Engineer: The residue that catches my eye on this target is a tryptophan on a helix, with a strand rich in greasy side chains close by. What are we looking at?

Analyst: The target is PqqD, a protein from the pathway that makes the cofactor pyrroloquinoline quinone, here from a candidate bacterial phylum. The binder is a nanobody. No binding has been measured for anything we discuss: the structures and the effects alike are computed.

Engineer: Here are the sequences, with each chain numbered straight through from its first residue, not by an antibody scheme.

Target, PqqD: MQLNILNKKPKRLWEWREYKKGSLIENGIVLNKTATFIWKLCDGKRSVNQIIREVLKKYNTSEERVKGDVLDWIETLLKEKTIELN

Starting nanobody: QVQLQESGGGLVQAGDSLRLSCAASGRTSSINLMGWFRQAPGKEREFVAASAEETYYADSVKGRFTISRNNAKNTVYLQMNSLKPEDTAVYYCVANLPRSGLRIDIVKSADYWGQGTQVTVSS

Predicted structure:
């Protein structure tokens, strides 16, 4: 994990639609409810650190687990060209 | 450890219907999402539909295509109505294993892909 990613600000690159139990991004990625919550925060104005803190406010789990899962999520969507980091 | 076999493709006229099937075999007990992508000649693979906790459709097929799933048979179906020449493509069945925690279900980088079945729609 690169520590410099934590200060970057992920921004959604695709149109998307919310459903009852998840979301569909128009490039064919399906998100569950938790991933949808994170996706909504990727507005290009919040850093990855700030996103991690919002997840910690919502879910009762360890900071280490949240940080790891969010960074994996970010890397996946970067690989799929679904978000950009600024 | 999961094999996907598509069937039901063919050559049809615009306005016709086709039903695609995809049977999963192997270690299928953990599959949480099955779906369909398609690829026309010279184009990137394109999402068509997915069945997970609910169903999802690309805008280009919504209202014309219906995905359904028989979990007891580990089989997913794609009913394609009102077919258009632009639906011509190789259709790929896909399947994902479940993601834990805060992770997402990603269809575009699906864990398993079938070999594809050709659908050709002539005008």
């Amino acid at each position: 994990m690169q520590l410099n990613i934590l200060n970057k600000k992920p921004k959604r690159l695709w149109e998307w639609r919310e459903y009852k139990k998840g979301s569909l991004i128009e490039n064919g990625i399906v998100l569950n409810k938790t991933a949808t919550f994170i996706w909504k925060l990727c507005d290009g104005k919040r850093s990855v650190n700030q996103i991690i803190r919002e997840v910690l406010k919502k879910y009762n789990t360890s900071e280490e687990r949240v940080k790891g899962d969010v960074l994996d999520w970010i890397e996946t969507l970067l690989k799929e060209k679904t978000i950009e980091l600024n | 450890q999961v094999q996907l076999q598509e069937s039901g493709g063919g050559l049809v006229q615009a306005g016709d219907s086709l039903r695609l099937s995809c049977a999963a075999s192997g270690r299928t007990s953990s599959i949480n999402l099955m779906g369909w992508f398609r690829q026309a000649p010279g184009k990137e693979r394109e999402f068509v539909a997915a069945s997970a906790e609910e169903t999802y459709y690309a805008d280009s097929v919504k209202g014309r295509f219906t995905i359904s799933r028989n979990n007891a048979k580990n089989t997913v179906y794609l009913q394609m109505n009102s077919l258009k020449p632009e639906d011509t493509a190789v259709y790929y069945c896909v399947a994902n294993l479940p993601r834990s925690g805060l992770r997402i279900d990603i269809v575009k980088s699906a864990d398993y892909w079938g070999q594809g079945t050709q659908v050709t729609v002539s005008s």

Where does the binder touch the target?

Analyst: In the model, CDR2 lies along the target's Arg17 to Leu24 stretch. Binder Glu54 reaches target Lys20 and Lys21, Tyr56 rests on Tyr19, Leu24 and Val30, and Asp59 pairs with Arg17. CDR3 covers the helices: Leu102 sits against Thr34, Val55, Val66 and Asp69, and Ile104 against Trp73. This is the first incumbent.

Engineer: Step one takes Glu54Ile in CDR2 with Gly101His and Arg103Tyr in CDR3. Were the binder to carry all three, how would it fare against the target relative to the incumbent?

Analyst: Likely far worse, so the incumbent stays. Glu54 packs on target Tyr19 and Lys21, and its side chain hydrogen-bonds to the backbone of Lys20 and Lys21. Gly101 only grazes Asp69, while Arg103 uses its own backbone to bond with Asn32. The variant's pose is too uncertain to read new contacts from. One plausible reason is that isoleucine has no charge to offer the two lysines, though the three mutations can't be separated.

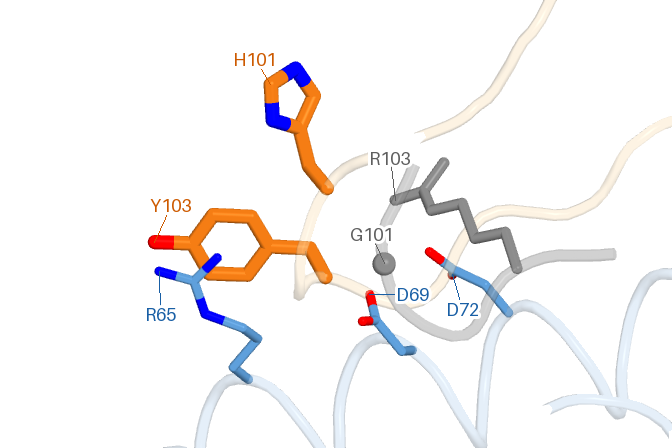
Arg103Tyr and Gly101His laid onto the earlier design's pose, with target Arg65, Asp69 and Asp72; the old side chains are gray, the new ones orange and the target's blue. Dashes in these pictures mark polar contacts in a single prediction; only those that persist from model to model count as bonds in the text.

Engineer: Step two combines Tyr56Phe in CDR2 with Ile104Val and Lys108Leu in CDR3. What's that set likely to do to binding?

Analyst: Likely diminish it, so the incumbent holds. Tyr56 lies against target Tyr19, Leu24 and Val30, Ile104 against Trp73, and Lys108 is at the fringe near Asn27, Gly28 and Glu80. The model doesn't place the replacements reliably. Valine is smaller than isoleucine and may cover less of Trp73, but that is an inference about one mutation of three.

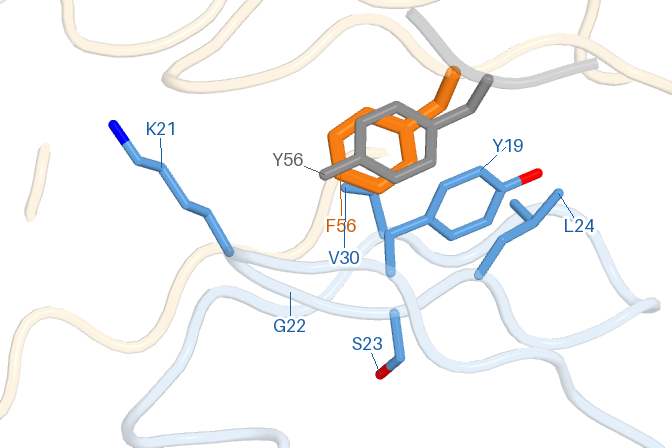
Tyr56Phe, with target Tyr19, Lys21, Gly22, Ser23, Leu24 and Val30.

Engineer: Step three stays in CDR2, with Tyr56Thr and Tyr57Gly. Does binding survive the pair intact?

Analyst: No, it is predicted to weaken, and the incumbent is kept. Tyr56 has the contacts I just described, and its neighbour Tyr57 lightly touches Tyr19 and Leu24. No dependable pose shows what replaces them. The pair swaps two aromatic rings for a small polar side chain and none at all, which probably leaves less to cover the target's Leu24 and Val30.

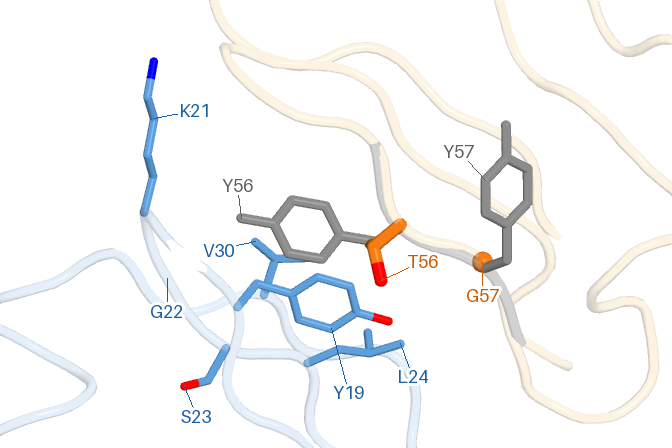
Tyr56Thr and Tyr57Gly laid onto the earlier design's pose, with target Tyr19, Lys21, Gly22, Ser23, Leu24 and Val30.

Engineer: Step four is Leu33Phe in CDR1 with Glu54Ser and Asp59Ala in CDR2. Were the binder to carry these, how would it compare with the incumbent?

Analyst: Likely far worse, and none of them is adopted. Leu33 packs on target Val30. Glu54 serves the two lysines, and Asp59 forms a salt bridge with Arg17 while sitting uncomfortably near the like-charged Glu26. The new contacts can't be read with confidence. Serine is shorter than glutamate and uncharged, so it is probably a poor partner for Lys20 and Lys21. How much the other two mutations matter is unresolved.

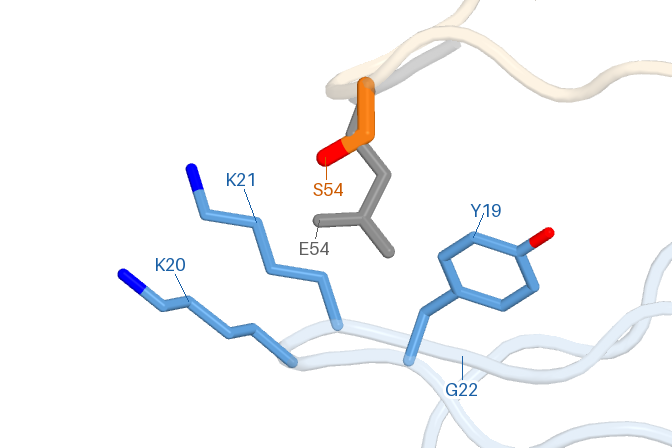
Glu54Ser laid onto the earlier design's pose, with target Tyr19, Lys20, Lys21 and Gly22.

Engineer: Step five pairs Tyr57Leu in CDR2 with Gly101Glu in CDR3. What's that likely to do to binding?

Analyst: Likely almost nothing, and the incumbent is retained without them. Here the model does show contacts. Residue 57 goes from a light touch on Tyr19 and Leu24 to a hydrogen bond from its backbone to Arg17. Glu101, where glycine only brushed Asp69, now forms a salt bridge with target Arg65. Opposite charges explain that new pairing, but the contacts don't say why it brings no predicted gain.

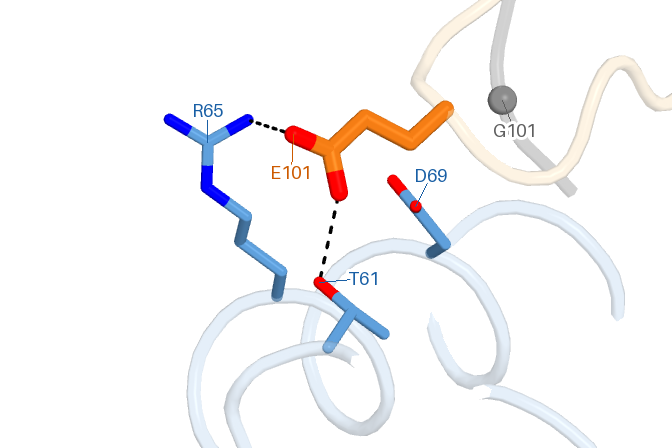
Gly101Glu, with target Thr61, Arg65 and Asp69.

Engineer: Step six is Glu53Asp in CDR2 and Asp105Leu in CDR3. Does binding survive intact?

Analyst: Yes, intact by prediction, with no clear gain, so the incumbent is unchanged. Residue 53 packs on target Lys21 before and after. Asp105 had slight contact with Ile29, Val30 and Leu31; Leu105 packs on Val30 and shares a backbone-to-backbone hydrogen bond with it. Ser100 also comes to rest on Asp69. A greasy side chain suits valine, so position 105 seems able to do without its charge.

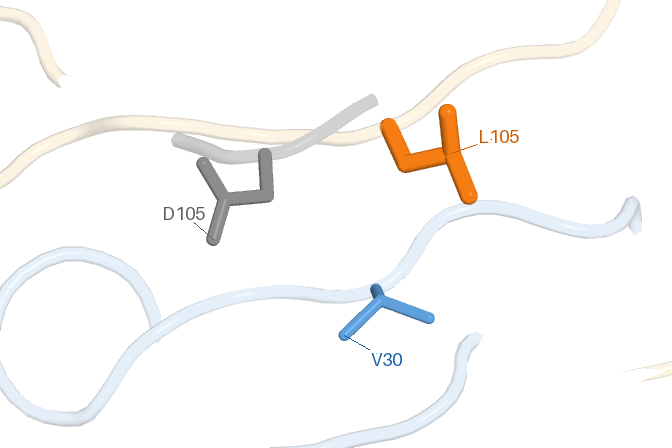
Asp105Leu, with target Val30.

Engineer: Step seven is Tyr56Trp in CDR2 with Leu102Ile in CDR3. Were the binder to carry both, how would it fare relative to the incumbent?

Analyst: Likely far worse, so both are dropped. Tyr56 covers Tyr19, Leu24 and Val30, and Leu102 nestles among Thr34, Val55, Val66 and Asp69. The variant's placement is unclear. Tryptophan keeps an aromatic surface but is bulkier than tyrosine, and may not fit the same space. Leu102Ile could be equally to blame.

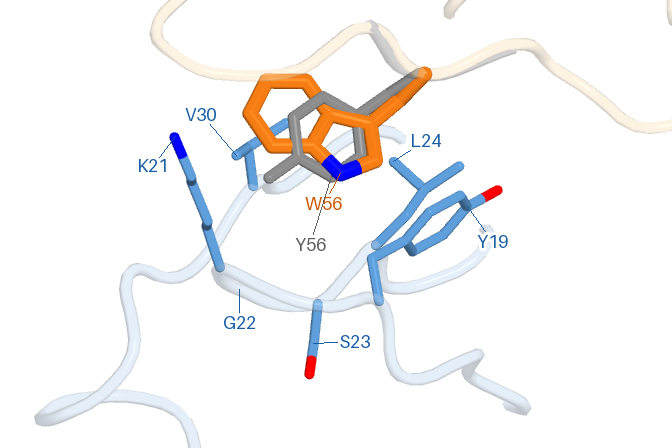
Tyr56Trp laid onto the earlier design's pose, with target Tyr19, Lys21, Gly22, Ser23, Leu24 and Val30.

Engineer: Step eight joins Glu54Ile and Asp59Tyr in CDR2 to Ser109Glu in CDR3. What's the likely effect on binding?

Analyst: It likely diminishes binding severely, and the incumbent remains. Glu54 holds the Lys20 and Lys21 backbone, Asp59 pairs with Arg17, and Ser109 hydrogen-bonds to target Glu80. What the new residues do is not resolved. Ser109Glu would bring a negative charge up to another one, a likely source of repulsion, but the set doesn't isolate it.

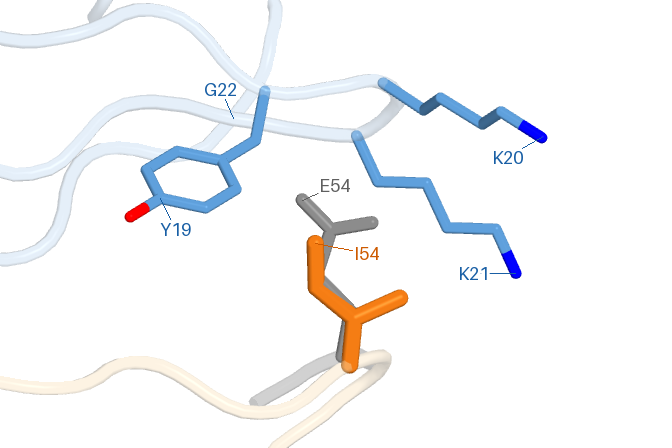
Glu54Ile laid onto the earlier design's pose, with target Tyr19, Lys20, Lys21 and Gly22.

Engineer: Step nine is Asp59Leu in CDR2 with Leu102Phe in CDR3. Does binding survive these two intact?

Analyst: Yes, and it is predicted to improve. Both mutations are carried forward in a new incumbent. Leu59 gives up the salt bridge but still packs on target Arg17, and the like charge near Glu26 is gone. Phe102 keeps leucine's contacts with Thr34, Val55, Val66 and Asp69 and adds Val70. The larger aromatic side chain probably covers more greasy surface, though the two mutations were never modelled apart.

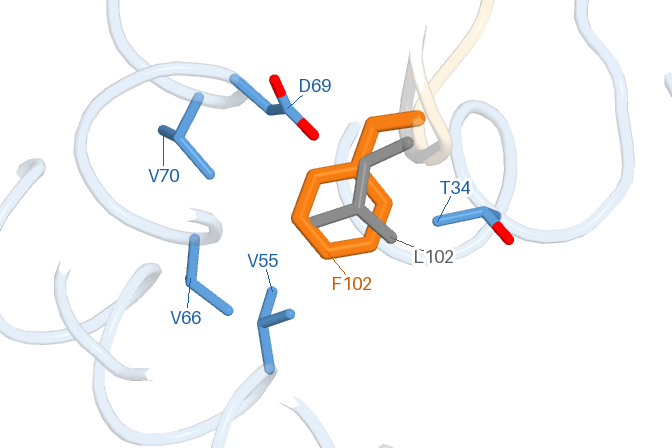
Leu102Phe, with target Thr34, Val55, Val66, Asp69 and Val70.

Engineer: Step ten builds on that, with Tyr56Phe in CDR2 and Asp105Tyr and Ser109Ile in CDR3. How would it fare against the new incumbent?

Analyst: Likely worse, so Leu59 and Phe102 stay and these three do not. In the incumbent, Tyr56 keeps its three packing partners, Asp105 shares a backbone-to-backbone hydrogen bond with Val30, and Ser109 lies lightly by Glu80. The variant's contacts are not trustworthy. Isoleucine can't hydrogen-bond through its side chain as serine can, which may suit Glu80 poorly. Tyr56Phe is again in a losing set, but the listed contacts don't show what the lost hydroxyl was doing.

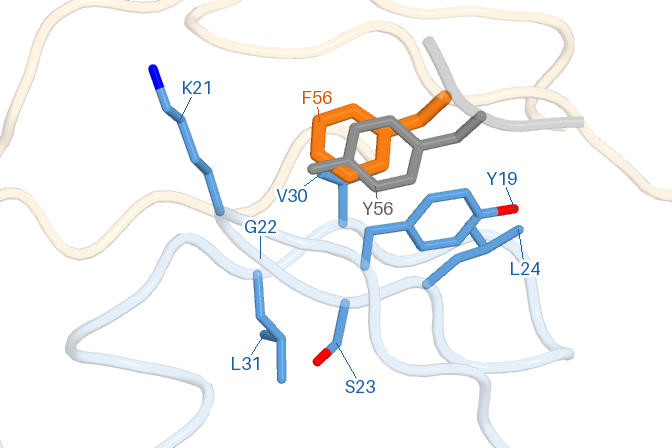
Tyr56Phe, with target Tyr19, Lys21, Gly22, Ser23, Leu24, Val30 and Leu31.

Engineer: Step eleven is Glu54Leu and Leu59Phe in CDR2, plus Ser109Arg in CDR3. What's that likely to do to binding?

Analyst: Likely diminish it greatly; the incumbent survives. Glu54 still grips the backbone of Lys20 and Lys21, Leu59 packs on Arg17, and Ser109 is close to Glu80. The model commits to no clear arrangement for the new side chains. Arg109 would at least oppose Glu80's charge, so the likelier suspect is Glu54Leu, which removes a negative charge beside two lysines.

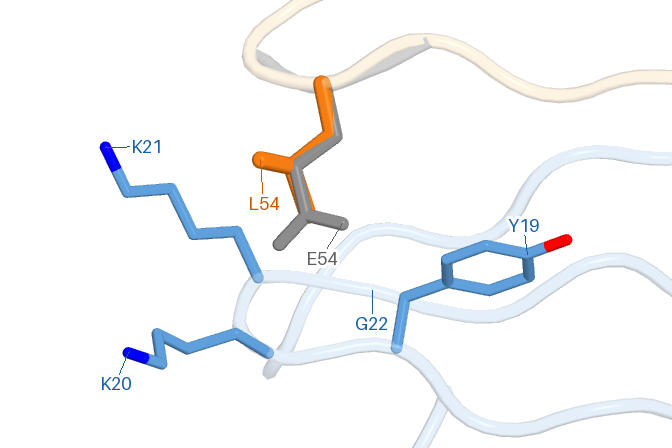
Glu54Leu laid onto the earlier design's pose, with target Tyr19, Lys20, Lys21 and Gly22.

Engineer: Step twelve is Tyr56Leu with Tyr57Phe, both in CDR2. Does binding survive?

Analyst: No, it is expected to weaken badly, so both tyrosines remain. Tyr56 packs on Tyr19, Leu24 and Val30, while Tyr57 hydrogen-bonds to Arg17 through its backbone. The replacements' contacts are uncertain. Leucine is greasy but not aromatic, so it probably makes a weaker partner for target Tyr19. Any share due to Tyr57Phe can't be separated out.

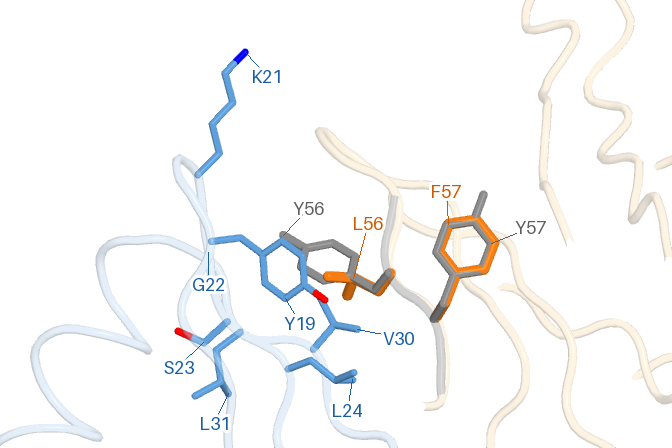
Tyr56Leu and Tyr57Phe laid onto the earlier design's pose, with target Tyr19, Lys21, Gly22, Ser23, Leu24, Val30 and Leu31.

Engineer: Step thirteen is Tyr56Arg and Leu59Ile in CDR2, with Phe102Leu returning CDR3 to its starting residue there. How would that compare with the incumbent?

Analyst: Likely far worse, and the incumbent is untouched. Tyr56 and Leu59 have the contacts already described, and Phe102 spans Thr34, Val55, Val66, Asp69 and Val70. The model gives no firm view of the variant. Arginine would place a positive charge against Leu24 and Val30, which offer it no partner; that is a reasonable inference, not an isolated effect.

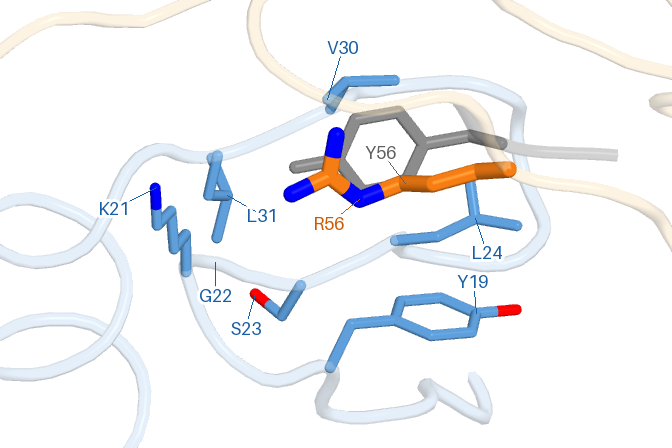
Tyr56Arg, with target Tyr19, Lys21, Gly22, Ser23, Leu24, Val30 and Leu31.

Engineer: Step fourteen is Ala50Glu and Glu54Asp in CDR2, with Gly101Lys in CDR3. What's the likely effect on binding?

Analyst: Likely a large loss, so none is kept. Ala50 lightly touches target Val30, Glu54 holds the lysine stretch, and Gly101 skims Thr34, Arg65 and Asp69. The new contacts are undetermined. Aspartate preserves the charge at 54 but is shorter, so it may not reach as well. Ala50Glu and Gly101Lys also add charge, and the blame can't be divided.

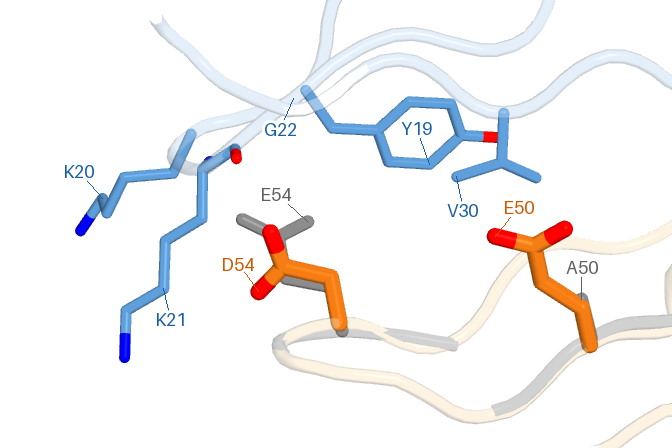
Glu54Asp and Ala50Glu laid onto the earlier design's pose, with target Tyr19, Lys20, Lys21, Gly22 and Val30.

Engineer: Step fifteen is Ala50Pro in CDR2, with Gly101Pro and Asp105Ala in CDR3. Does binding survive intact?

Analyst: No, it is predicted to weaken sharply, and the incumbent stands. Ala50 and Gly101 make only light contacts, and Asp105 bonds to Val30 backbone to backbone. The variant's pose is unreliable. Proline is more rigid than alanine or glycine, so the two prolines may disturb the loops' shape, although Asp105Ala could contribute.

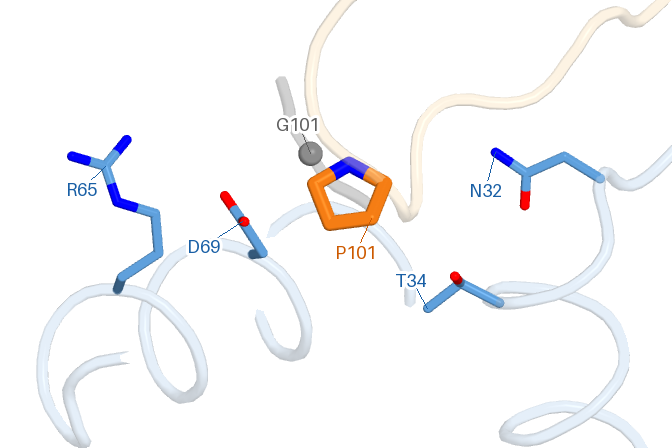
Gly101Pro, with target Asn32, Thr34, Arg65 and Asp69.

Engineer: Step sixteen puts three neighbouring mutations in CDR3: Asp105Ile, Ile106Leu and Val107Gly. How would the binder fare relative to the incumbent?

Analyst: Likely far better, and all three are carried forward. Ile105 trades Asp105's backbone bond with Val30 for packing on Ile29. Leu106 gives up the old Ile106 packing on Ile29 and only skims Gly28 and Glu80. Gly107 gains a backbone-to-backbone hydrogen bond with Gly28. Elsewhere, Phe102 now also reaches Ala35 and Trp73, and Ser109 adds a backbone bond to Glu80. An uncharged, greasy residue at 105 probably suits Ile29 better than aspartate, but the gain belongs to the set.

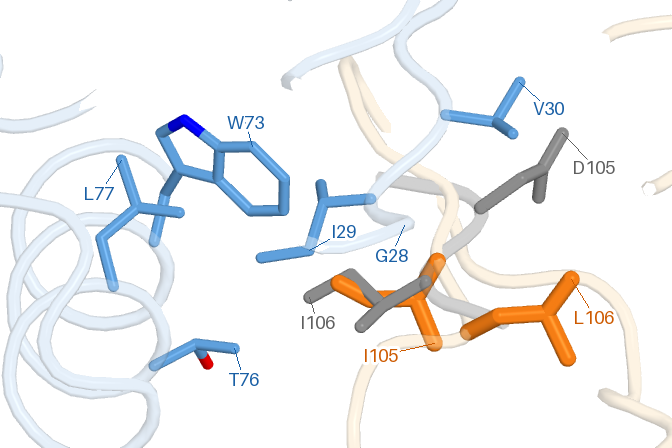
Ile106Leu and Asp105Ile, with target Gly28, Ile29, Val30, Trp73, Thr76 and Leu77.

Engineer: So which design ends up on top?

Analyst: The last incumbent, which carries Asp59Leu, Leu102Phe, Asp105Ile, Ile106Leu and Val107Gly. It is predicted to be far better than the start, with moderate confidence in its modelled interface.

Final nanobody: QVQLQESGGGLVQAGDSLRLSCAASGRTSSINLMGWFRQAPGKEREFVAASAEETYYALSVKGRFTISRNNAKNTVYLQMNSLKPEDTAVYYCVANLPRSGFRIILGKSADYWGQGTQVTVSS

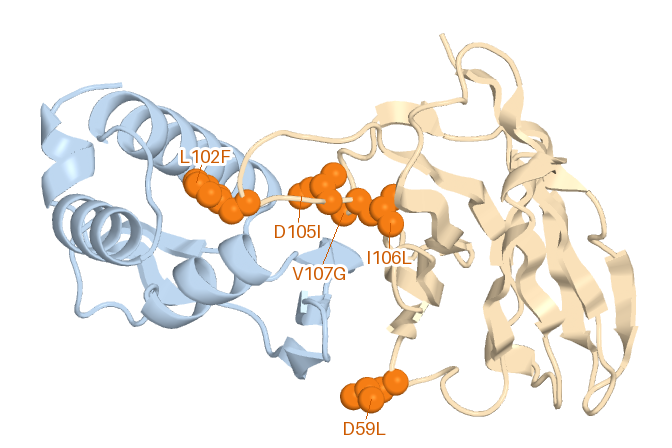
The whole final complex, target pale blue and binder pale orange, with the side chains that differ from the start as orange spheres.

Engineer: What does this target want from a binder?

Analyst: The predictions favor a glutamate at binder position 54, facing target Lys20 and Lys21. Isoleucine, serine, leucine and even aspartate all came in sets predicted far worse. They also favor tyrosine at 56, against Tyr19, Leu24 and Val30: phenylalanine, threonine, tryptophan, leucine and arginine all sat in losing sets. Every one of those sets held other mutations, so the pattern is suggestive, not proof.

Engineer: And position 59, then CDR3?

Analyst: Leucine is favored at 59, packing on Arg17; alanine, tyrosine, phenylalanine and isoleucine appeared only in losing sets. At 102, a large aromatic is favored: phenylalanine lies across the helices and reaches Trp73, where Arg103 also packs while pairing with Asp72. At 105, greasy residues look best, since leucine was neutral and isoleucine part of the largest gain, while tyrosine and alanine came in losing sets. Glycine at 107 and serine at 109 serve hydrogen bonds to Gly28 and Glu80.

Engineer: What should be avoided?

Analyst: The predictions advise against losing the negative charge at 54, replacing Tyr56, or putting proline or added charge at 50. Position 101 is less clear: glutamate there was neutral, but histidine, lysine and proline all came in losing sets.